Residue replacements in an antibody Fv against a grapevine Pol polyprotein

The target is the retrovirus-related Pol polyprotein from transposon RE1, from Vitis.

Target sequence: MMTQIMSYNTAHEIWESLRRSFTSASQAHIMELRLHLQTIRKGGLSMLDYMLRICNICDNLIAIGELVLEQDQIMAILGGLGPEYNPFVVTITSRAEPISVEELQSHLMVFE

Starting Fv, numbered sequentially along each chain: VH: QVQLVQSGSELKKPGASVKVSCKASEYTFKNRPMNWVKQAPGQGFEWMGWILYRSGKKTYAQGFTGRFVFSLDTSVSTAYLQISSLKAEDTATYYCANRYQTYLDYWGQGTTVTVSS VL: DVVMTQTPPSLPVNPGEPASISCRSSQSLLDSEGTNVLHWYLQKPGQSPQLLIYKASNRFSGVPDRFSGSGSGTDFTLKISWVEAEDVGVYFCSQNLLGQSTFGGGTKLEIK

The two are predicted to dock like this:
Amino acid sequence: MMTQIMSYNTAHEIWESLRRSFTSASQAHIMELRLHLQTIRKGGLSMLDYMLRICNICDNLIAIGELVLEQDQIMAILGGLGPEYNPFVVTITSRAEPISVEELQSHLMVFE
Amino acid sequence: QVQLVQSGSELKKPGASVKVSCKASEYTFKNRPMNWVKQAPGQGFEWMGWILYRSGKKTYAQGFTGRFVFSLDTSVSTAYLQISSLKAEDTATYYCANRYQTYLDYWGQGTTVTVSS
Amino acid sequence: DVVMTQTPPSLPVNPGEPASISCRSSQSLLDSEGTNVLHWYLQKPGQSPQLLIYKASNRFSGVPDRFSGSGSGTDFTLKISWVEAEDVGVYFCSQNLLGQSTFGGGTKLEIK
């Protein structure tokens, strides 16, 4: 693993090497979706566009048989918001009862 | 405990339409595709496709891309299968089934649609 | 186009004897995590189907331990170590490797 990775000089080359190591194209696609979900950031997107992109990634995972809990979707939304939302994130993660995606969306739309 | 309760059996003439409902009794409907499965009399199962909660994203199996429409009413936790221009070959029992990951863990009781002239 | 071939189509068995049902797929059912995406269902007379075995070998909740699943890749077996009268019905396998299901033709288990 390490030696093979060190022979590739770019993130693209490393990713393609990992993809070739998987036994099927579906394995690589799942890994791409999971990575995208973990790394997506709101940045300059509207709050609505940001949440719709996360929803689409989650729907694509669910469609091919991957487990995506509502909590996973919530954590992905919160994780990509950025530091200006940290007080809000603390409030949400401190709740005694889990928030729904619909309720979270309601709260986040108020920020914009 | 998830229960899927389907609408009652229907007797229809060729050319008519039917709308089968499937109501989920508990809130496990989210993030789970609702599948539809056809079982013709004395036959095995044909998977018809699925619809996702929230987004309404759909997939239809080959052979079910024309006269068959899946829909959702999330306000009453109900999925629908509509079949238009009914043919005799549509005579079957239609099941809704909730998918968890890759397997159908909960099935409705089935709705028998009989198409006869 | 994953074709599922199930044998035998009919299986008469004396009570208390073992039973074995075979399911073969036209392509490997291993997913990205090395899990076999092959499931077994039972439709008892006059009833809707119920899940017995998921992911080749895992018994669903409430399924007696006399039911077991085995196999990998393209060849799978459902075994009943001791057939009881309540086991009568049609057994079928299915796959859902990429979010699209296909079913085996079924095996009707009958008491002699």
């Amino acid at each position: 693993m390490m030696t093979q990775i060190m022979s590739y000089n770019t993130a693209h080359e490393i990713w393609e090497s990992l993809r070739r190591s998987f036994t099927s194209a579906s394995q690589a696609h799942i890994m791409e979706l999971r990575l995208h979900l973990q790394t997506i950031r709101k940045g300059g997107l509207s709050m609505l566009d940001y949440m719709l992109r996360i929803c689409n990634i989650c729907d694509n995972l669910i469609a091919i048989g991957e487990l995506v809990l509502e909590q996973d979707q919530i954590m992905a939304i919160l994780g990509g918001l950025g530091p200006e939302y940290n007080p809000f994130v603390v409030t949400i993660t401190s709740r005694a009862e889990p928030i729904s995606v619909e309720e979270l969306q309601s709260h986040l739309m108020v920020f914009e | 405990q998830v229960q899927l309760v389907q609408s009652g059996s229907e007797l229809k003439k060729p050319g008519a339409s039917v709308k089968v409902s499937c109501k989920a009794s508990e809130y496990t409907f989210k993030n789970r595709p609702m599948n539809w499965v056809k079982q013709a009399p004395g036959q095995g199962f044909e998977w018809m496709g699925w619809i996702l909660y929230r987004s309404g994203k759909k997939t239809y199996a080959q052979g079910f891309t024309g006269r068959f429409v899946f829909s959702l009413d999330t306000s009453v936790s109900t999925a629908y299968l509509q079949i238009s221009s009914l043919k005799a070959e549509d005579t079957a029992t239609y099941y809704c089934a909730n998918r968890y990951q890759t397997y159908l863990d909960y099935w409705g009781q089935g709705t028998t649609v009989t198409v006869s002239s | 186009d994953v074709v599922m071939t199930q044998t035998p189509p009919s299986l008469p068995v004396n009570p208390g004897e073992p039973a074995s049902i075979s399911c073969r797929s036209s392509q490997s059912l291993l997913d990205s995590e090395g899990t076999n995406v092959l499931h077994w269902y039972l439709q008892k007379p006059g009833q809707s189907p119920q899940l017995l075995i998921y992911k080749a070998s895992n018994r669903f909740s409430g399924v007696p331990d006399r039911f077991s699943g085995s196999g990998s890749g393209t060849d799978f077996t459902l075994k009943i170590s001791w057939v009881e009268a309540e086991d009568v019905g049609v057994y079928f396998c299915s796959q859902n490797l990429l979010g699209q299901s296909t079913f085996g033709g079924g095996t009707k288990l009958e008491i002699k």

All structures and outcomes here are computed predictions, with no experimental confirmation.

Round 1. Following heavy-chain Ser55Lys and Tyr100Ser, the complex shows greatly impaired predicted binding. In the starting design, heavy-chain Ser55 in CDR-H2 hydrogen-bonds to target Asp59, and Tyr100 in CDR-H3 rests against target Leu67. The variant cannot be placed reliably, so its contacts are unknown. Lysine may be too long despite its complementary charge, or serine too small to cover the leucine. The starting design remains the current lead.

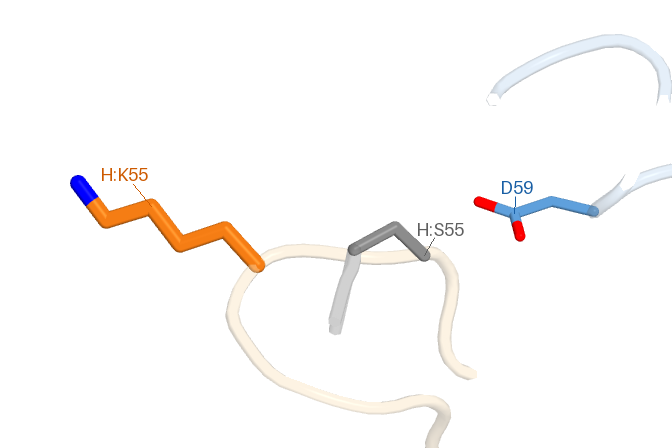
Heavy-chain Ser55Lys overlaid on the earlier pose near target Asp59, with the old side chain gray, the new one orange and the target blue. Each close-up shows one of several predicted models, with close polar atoms joined by dashes; the text counts only contacts that most of the models share.

Round 2. Light-chain Asp31Thr is predicted to leave binding about as strong as in the current lead. This CDR-L1 position gives up a backbone hydrogen bond to target Gln27, and the threonine only grazes target Thr23 and Gln27. Light-chain Ser32 gains a hydrogen bond to that glutamine, which may compensate. The replacement is not kept.

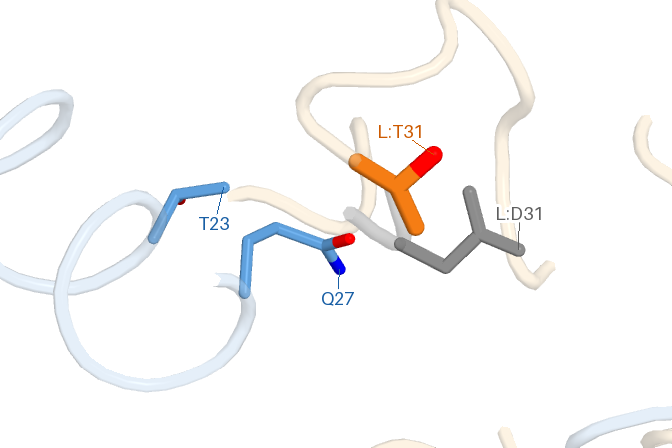
Light-chain Asp31Thr with target Thr23 and Gln27.

Round 3. Incorporating heavy-chain Asn31Pro and Arg54Ser with light-chain Leu98Ile is expected to reduce affinity sharply. In the current lead, heavy-chain Asn31 in CDR-H1 lies against target Ile62 and hydrogen-bonds to the target Val68 backbone. Heavy-chain Arg54 forms salt bridges with target Glu70 and Glu102, hydrogen-bonds to Gln73 and contacts Val101, whereas light-chain Leu98 is hardly engaged. No dependable pose emerges, and the set is dropped. Proline cannot donate a hydrogen bond and serine lacks arginine's charge and reach, so both are plausible causes.

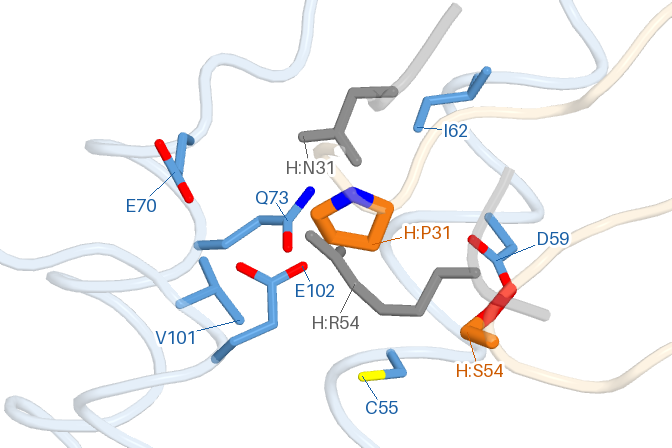
Heavy-chain Arg54Ser and Asn31Pro with target residues including Ile62, Glu70, Gln73 and Glu102.

Round 4. From what the model says, light-chain Leu98Glu likely has little effect on binding. The CDR-L3 leucine skims target Ser26, Ala63 and Ile64, and the glutamate skims only Ser26. There seems to be little hydrophobic contact to lose and no new bond to gain. The current lead stands.

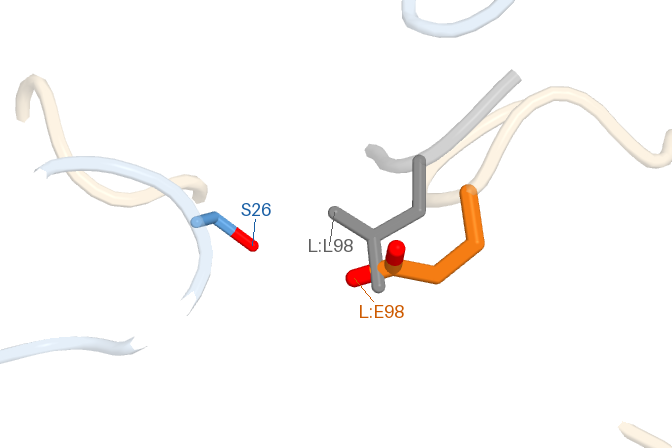
Light-chain Leu98Glu beside target Ser26.

Round 5. For heavy-chain Arg99Trp with light-chain Leu98Asn, the predicted binding verdict is strongly unfavorable. Heavy-chain Arg99 in CDR-H3 hydrogen-bonds to the backbone of target Ile62 and Ala63, near a helix end where carbonyls are typically available to donors. The variant has no trustworthy pose, but a rigid indole would probably struggle to reproduce those bonds. The loosely engaged light-chain position could also contribute. Neither replacement is kept.

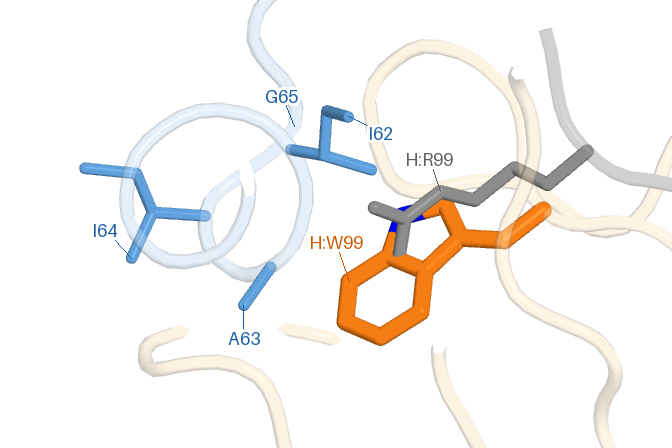
Heavy-chain Arg99Trp with target Ile62, Ala63, Ile64 and Gly65.

Round 6. Modelling heavy-chain Lys30Arg and Leu52Tyr with light-chain Ser32Asn suggests much poorer binding. Beforehand, heavy-chain Lys30 pairs with target Glu70 and Glu102, heavy-chain Leu52 sits against target Asp59, and light-chain Ser32 meets target Gln27. Afterward, the binding geometry is too uncertain to read. Arginine preserves the charge, so crowding by tyrosine is a reasonable guess, though nothing isolates it. All three are discarded.

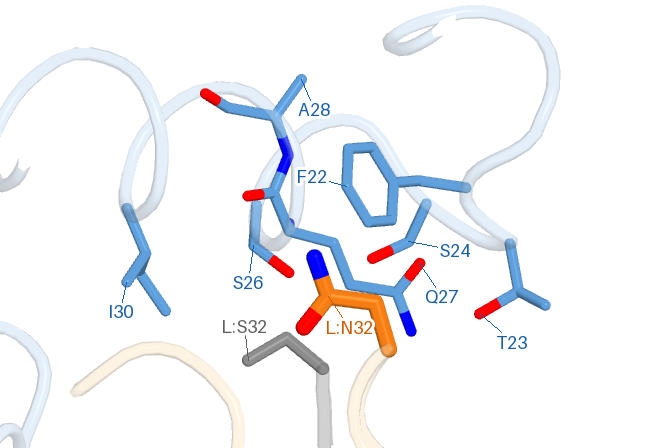
Light-chain Ser32Asn overlaid on the earlier pose, with target residues including Ser24, Ser26 and Gln27.

Round 7. Following heavy-chain Phe29Leu with light-chain Asp31Thr and Leu98Glu, the complex shows improved predicted binding. Light-chain Glu98 now hydrogen-bonds to target Ser26, a natural pairing of carboxylate and hydroxyl. Light-chain Thr31 makes no lasting target contact, and neither does heavy-chain position 29 before or after. Each light-chain replacement is neutral alone, so the gain may come from their combination or from an indirect effect of heavy-chain Leu29 on CDR-H1. This variant becomes the current lead.

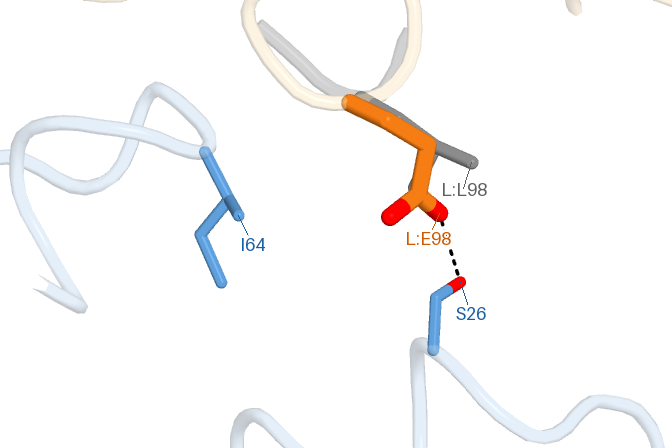
Light-chain Leu98Glu with target Ser26 and Ile64.

Round 8. Light-chain Leu30Ser is predicted to leave the Fv about equally potent at binding. The CDR-L1 leucine has no persistent target contact, and the serine merely brushes target Gln27, apparently too lightly to matter. It is not carried forward.

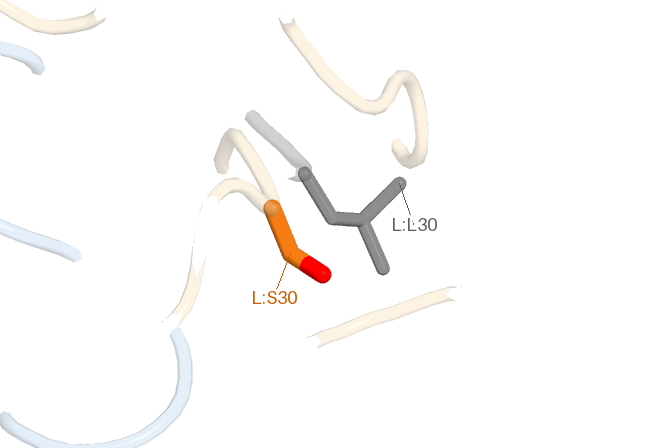
Light-chain Leu30Ser, with no target residue near enough to draw.

Round 9. Incorporating heavy-chain Pro33Val is expected to boost affinity. The CDR-H1 proline presses against target Ile62, while the valine scarcely reaches it. Elsewhere, heavy-chain Asn31 gains packing against target Leu67 and heavy-chain Arg54 against target Ile62, although heavy-chain Arg99 loses its bond to that isoleucine's backbone. The benefit looks indirect: removing proline's backbone constraint may let nearby residues settle closer. Valine joins the current lead.

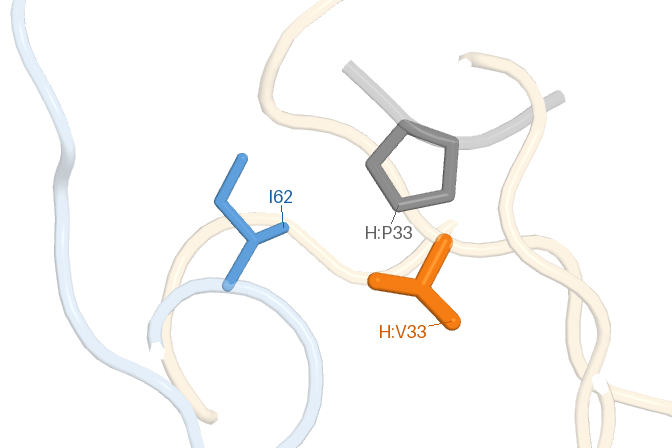
Heavy-chain Pro33Val beside target Ile62.

Round 10. According to the model, heavy-chain Tyr100Asn with light-chain Ser28Arg and Gly99Thr likely diminishes binding. Heavy-chain Asn100 and Asn31 both lose packing against target Leu67. Light-chain Thr99 adds packing against target Ile64, and light-chain Arg28 just reaches target Thr23, but light-chain Ser32 loses a hydrogen bond to target Gln27 and light-chain Glu98 its packing against target Ser26. New contacts from heavy-chain Leu52 and Arg99 to target Ile62 apparently fail to compensate. Uncovering the target leucine may be the main cost, and the set is dropped.

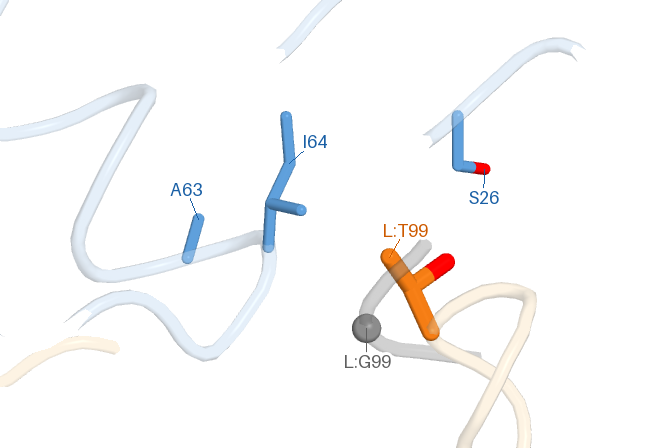
Light-chain Gly99Thr with target Ser26, Ala63 and Ile64.

Round 11. For heavy-chain Asn31Arg, Leu52Trp and Gln101Thr, the computed binding verdict is heavily unfavorable. In the current lead, heavy-chain Asn31 fits against target Ile62 and Leu67 while bonding to the Val68 backbone, and heavy-chain Leu52 covers target Asp59 and Ala63. Heavy-chain Gln101 only skirts target Gly65 and Leu67. The variant yields no credible arrangement, possibly because two much larger side chains enter close-fitting sites. The current lead holds.

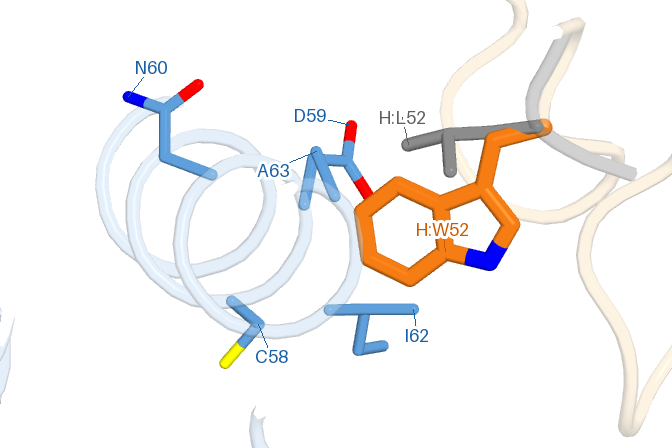
Heavy-chain Leu52Trp overlaid on the earlier pose, with target residues including Asp59, Ile62 and Ala63.

Round 12. Modelling light-chain Glu98Leu and Gly99Asn suggests poorer binding. In the current lead, light-chain Glu98 lies against target Ser26 and hydrogen-bonds to His29. Leucine cannot make that bond and only grazes target Phe22 and Ser26. Light-chain Asn99, like the glycine, hardly engages target Ala63 and Ile64. The lost polar contact is the likelier explanation, and neither replacement is kept.

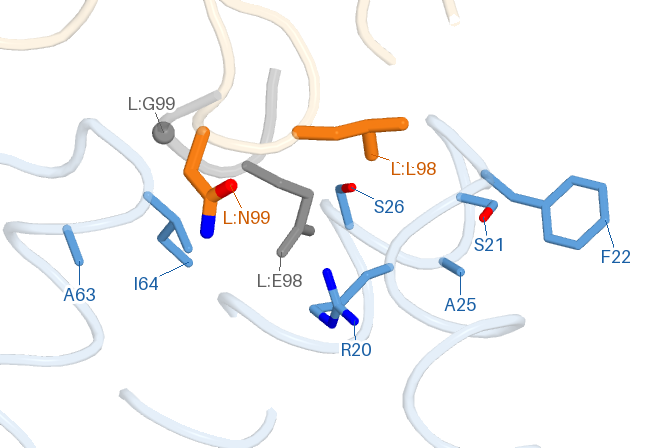
Light-chain Glu98Leu and Gly99Asn with target residues including Phe22, Ser26, Ala63 and Ile64.

Round 13. Following heavy-chain Tyr100Asp and light-chain Gly99Tyr, the complex shows severely impaired predicted binding. The new light-chain tyrosine hydrogen-bonds to target His29 and rests against His29 and Ile64, and heavy-chain Arg99 regains its bond to the target Ile62 backbone. However, heavy-chain Asp100 makes no stable contact, and heavy-chain Asn31 also loses its packing against target Leu67. A small charged group probably substitutes poorly for an aromatic ring beside that leucine. The pair is rejected.

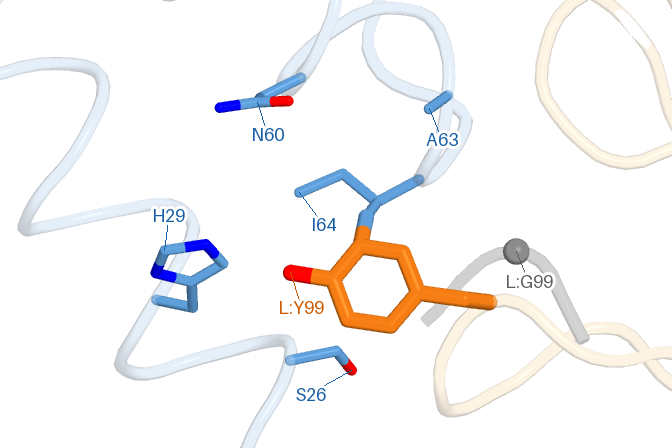
Light-chain Gly99Tyr with target residues including His29 and Ile64.

Round 14. Heavy-chain Arg99Tyr and Thr102Asn with light-chain Leu30Val are predicted to make the Fv far less potent at binding. Heavy-chain position 99 trades its hydrogen bond to the target Ala63 backbone for packing against Gly65. Heavy-chain Tyr100 loses its hold on target Leu67, although heavy-chain Val33 closes on target Ile62. Heavy-chain position 102 still only brushes target Gly65, and light-chain position 30 stays unengaged. As in round 5, losing the arginine is the chief suspect. Nothing is retained.

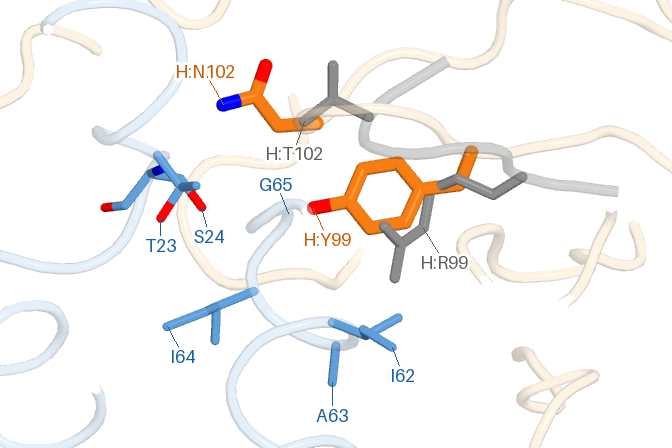
Heavy-chain Arg99Tyr and Thr102Asn with target residues including Ile62, Ala63 and Gly65.

Round 15. Incorporating heavy-chain Leu52Phe and light-chain Glu98Thr is expected to reduce affinity greatly. The phenylalanine adds target Ile62 to the leucine's contacts, and heavy-chain Arg99 recovers its backbone bond there. Yet heavy-chain Arg54 loses its packing against target Ile62 and its bond to Gln73, while heavy-chain Asn31 loses packing against target Leu67, as though the ring displaces its neighbors. The shorter light-chain Thr98 also lacks the bond to target His29. Either replacement could be responsible, and both are dropped.

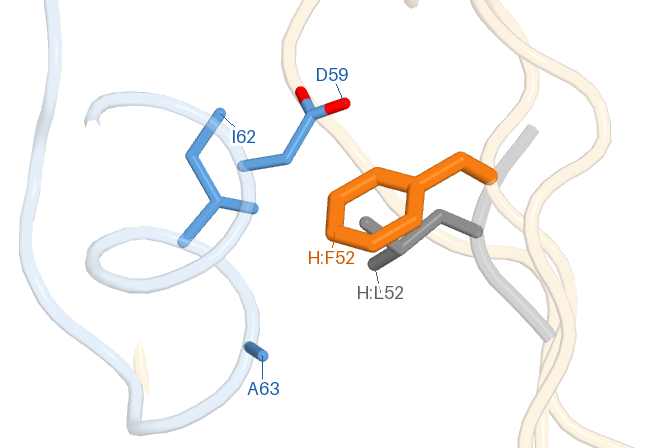
Heavy-chain Leu52Phe with target Asp59, Ile62 and Ala63.

Round 16. From what the model says, heavy-chain Lys30Asn likely leaves binding about the same. Salt bridges to target Glu70 and Glu102 give way to a faint contact with Ile62. The contacts do not explain this tolerance, though exposed ion pairs often contribute little because water competes for them. The lysine stays.

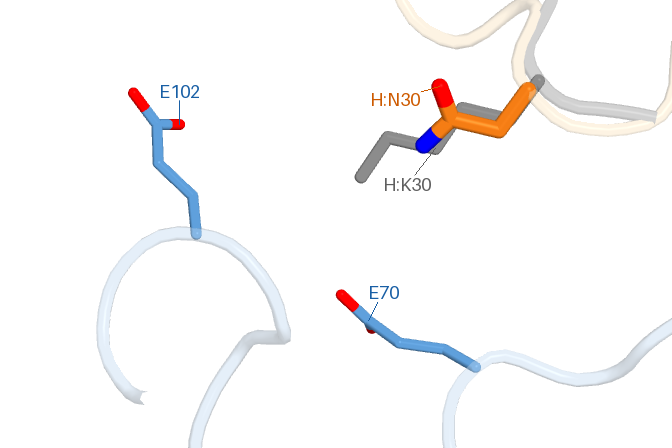
Heavy-chain Lys30Asn with target Glu70 and Glu102.

Round 17. For heavy-chain Met34Ala with light-chain Leu30Ser, the predicted binding verdict is favorable. Light-chain Ser30 now uses its backbone to hydrogen-bond to target Ser24, light-chain Glu98 gains packing against target His29, and heavy-chain Arg99 regains its bond to the target Ile62 backbone. Heavy-chain position 34 has no sustained target contact in either form. Since the serine alone is neutral in round 8, on an earlier lead, it may need a shift allowed by heavy-chain Ala34 or Val33. Both replacements are kept.

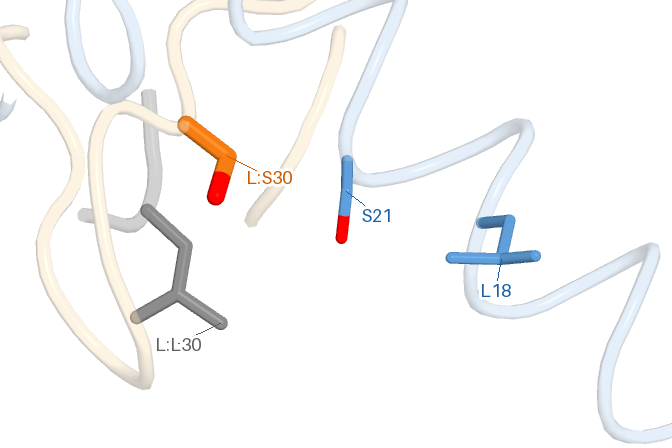
Light-chain Leu30Ser with target Leu18 and Ser21.

The best design overall comes from round 17 and is predicted to bind far better than the start, with a confidently modelled interface. It carries heavy-chain Phe29Leu, Pro33Val and Met34Ala, plus light-chain Leu30Ser, Asp31Thr and Leu98Glu.

Final Fv: VH: QVQLVQSGSELKKPGASVKVSCKASEYTLKNRVANWVKQAPGQGFEWMGWILYRSGKKTYAQGFTGRFVFSLDTSVSTAYLQISSLKAEDTATYYCANRYQTYLDYWGQGTTVTVSS VL: DVVMTQTPPSLPVNPGEPASISCRSSQSLSTSEGTNVLHWYLQKPGQSPQLLIYKASNRFSGVPDRFSGSGSGTDFTLKISWVEAEDVGVYFCSQNLEGQSTFGGGTKLEIK

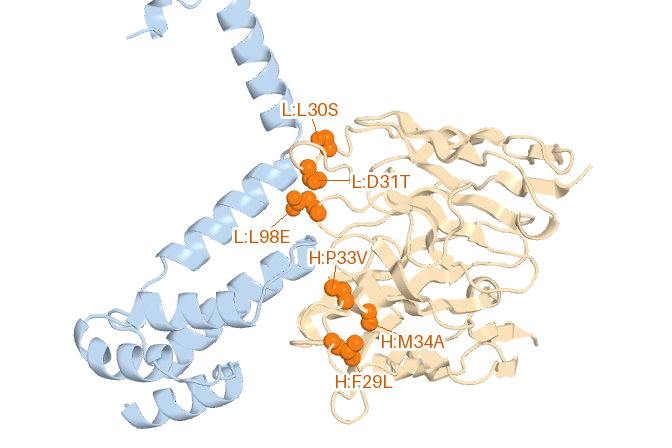
The whole final complex, with the target pale blue, the binder pale orange and side chains that differ from the start as orange spheres.

The predictions favor a heavy chain that grips the target from Asp59 to Val68. That means heavy-chain Arg99 donating hydrogen bonds to the helix end, aromatic Tyr100 covering target Leu67, and compact heavy-chain Asn31 bonding to the target Val68 backbone. Heavy-chain Trp50 and Leu52 supply hydrophobic packing, while Arg54, Ser55 and Lys57 provide polar partners for target Asp59, Asn60 and Gln73. The charge on heavy-chain Lys30 appears dispensable.

On the light chain, they favor glutamate at position 98, facing target Ser26 and His29, and a CDR-L1 backbone able to reach target Ser24, though both appear beneficial only in combination with other changes. Every improvement also includes a replacement at heavy-chain 29, 33 or 34, which suggests that loop shape matters.

The changes to avoid are aromatic bulk at heavy-chain 52 and removal of heavy-chain Arg99, heavy-chain Tyr100 or an engaged light-chain Glu98. Each is tested only alongside other replacements, but each consistently accompanies weaker predicted binding, even when new contacts form elsewhere.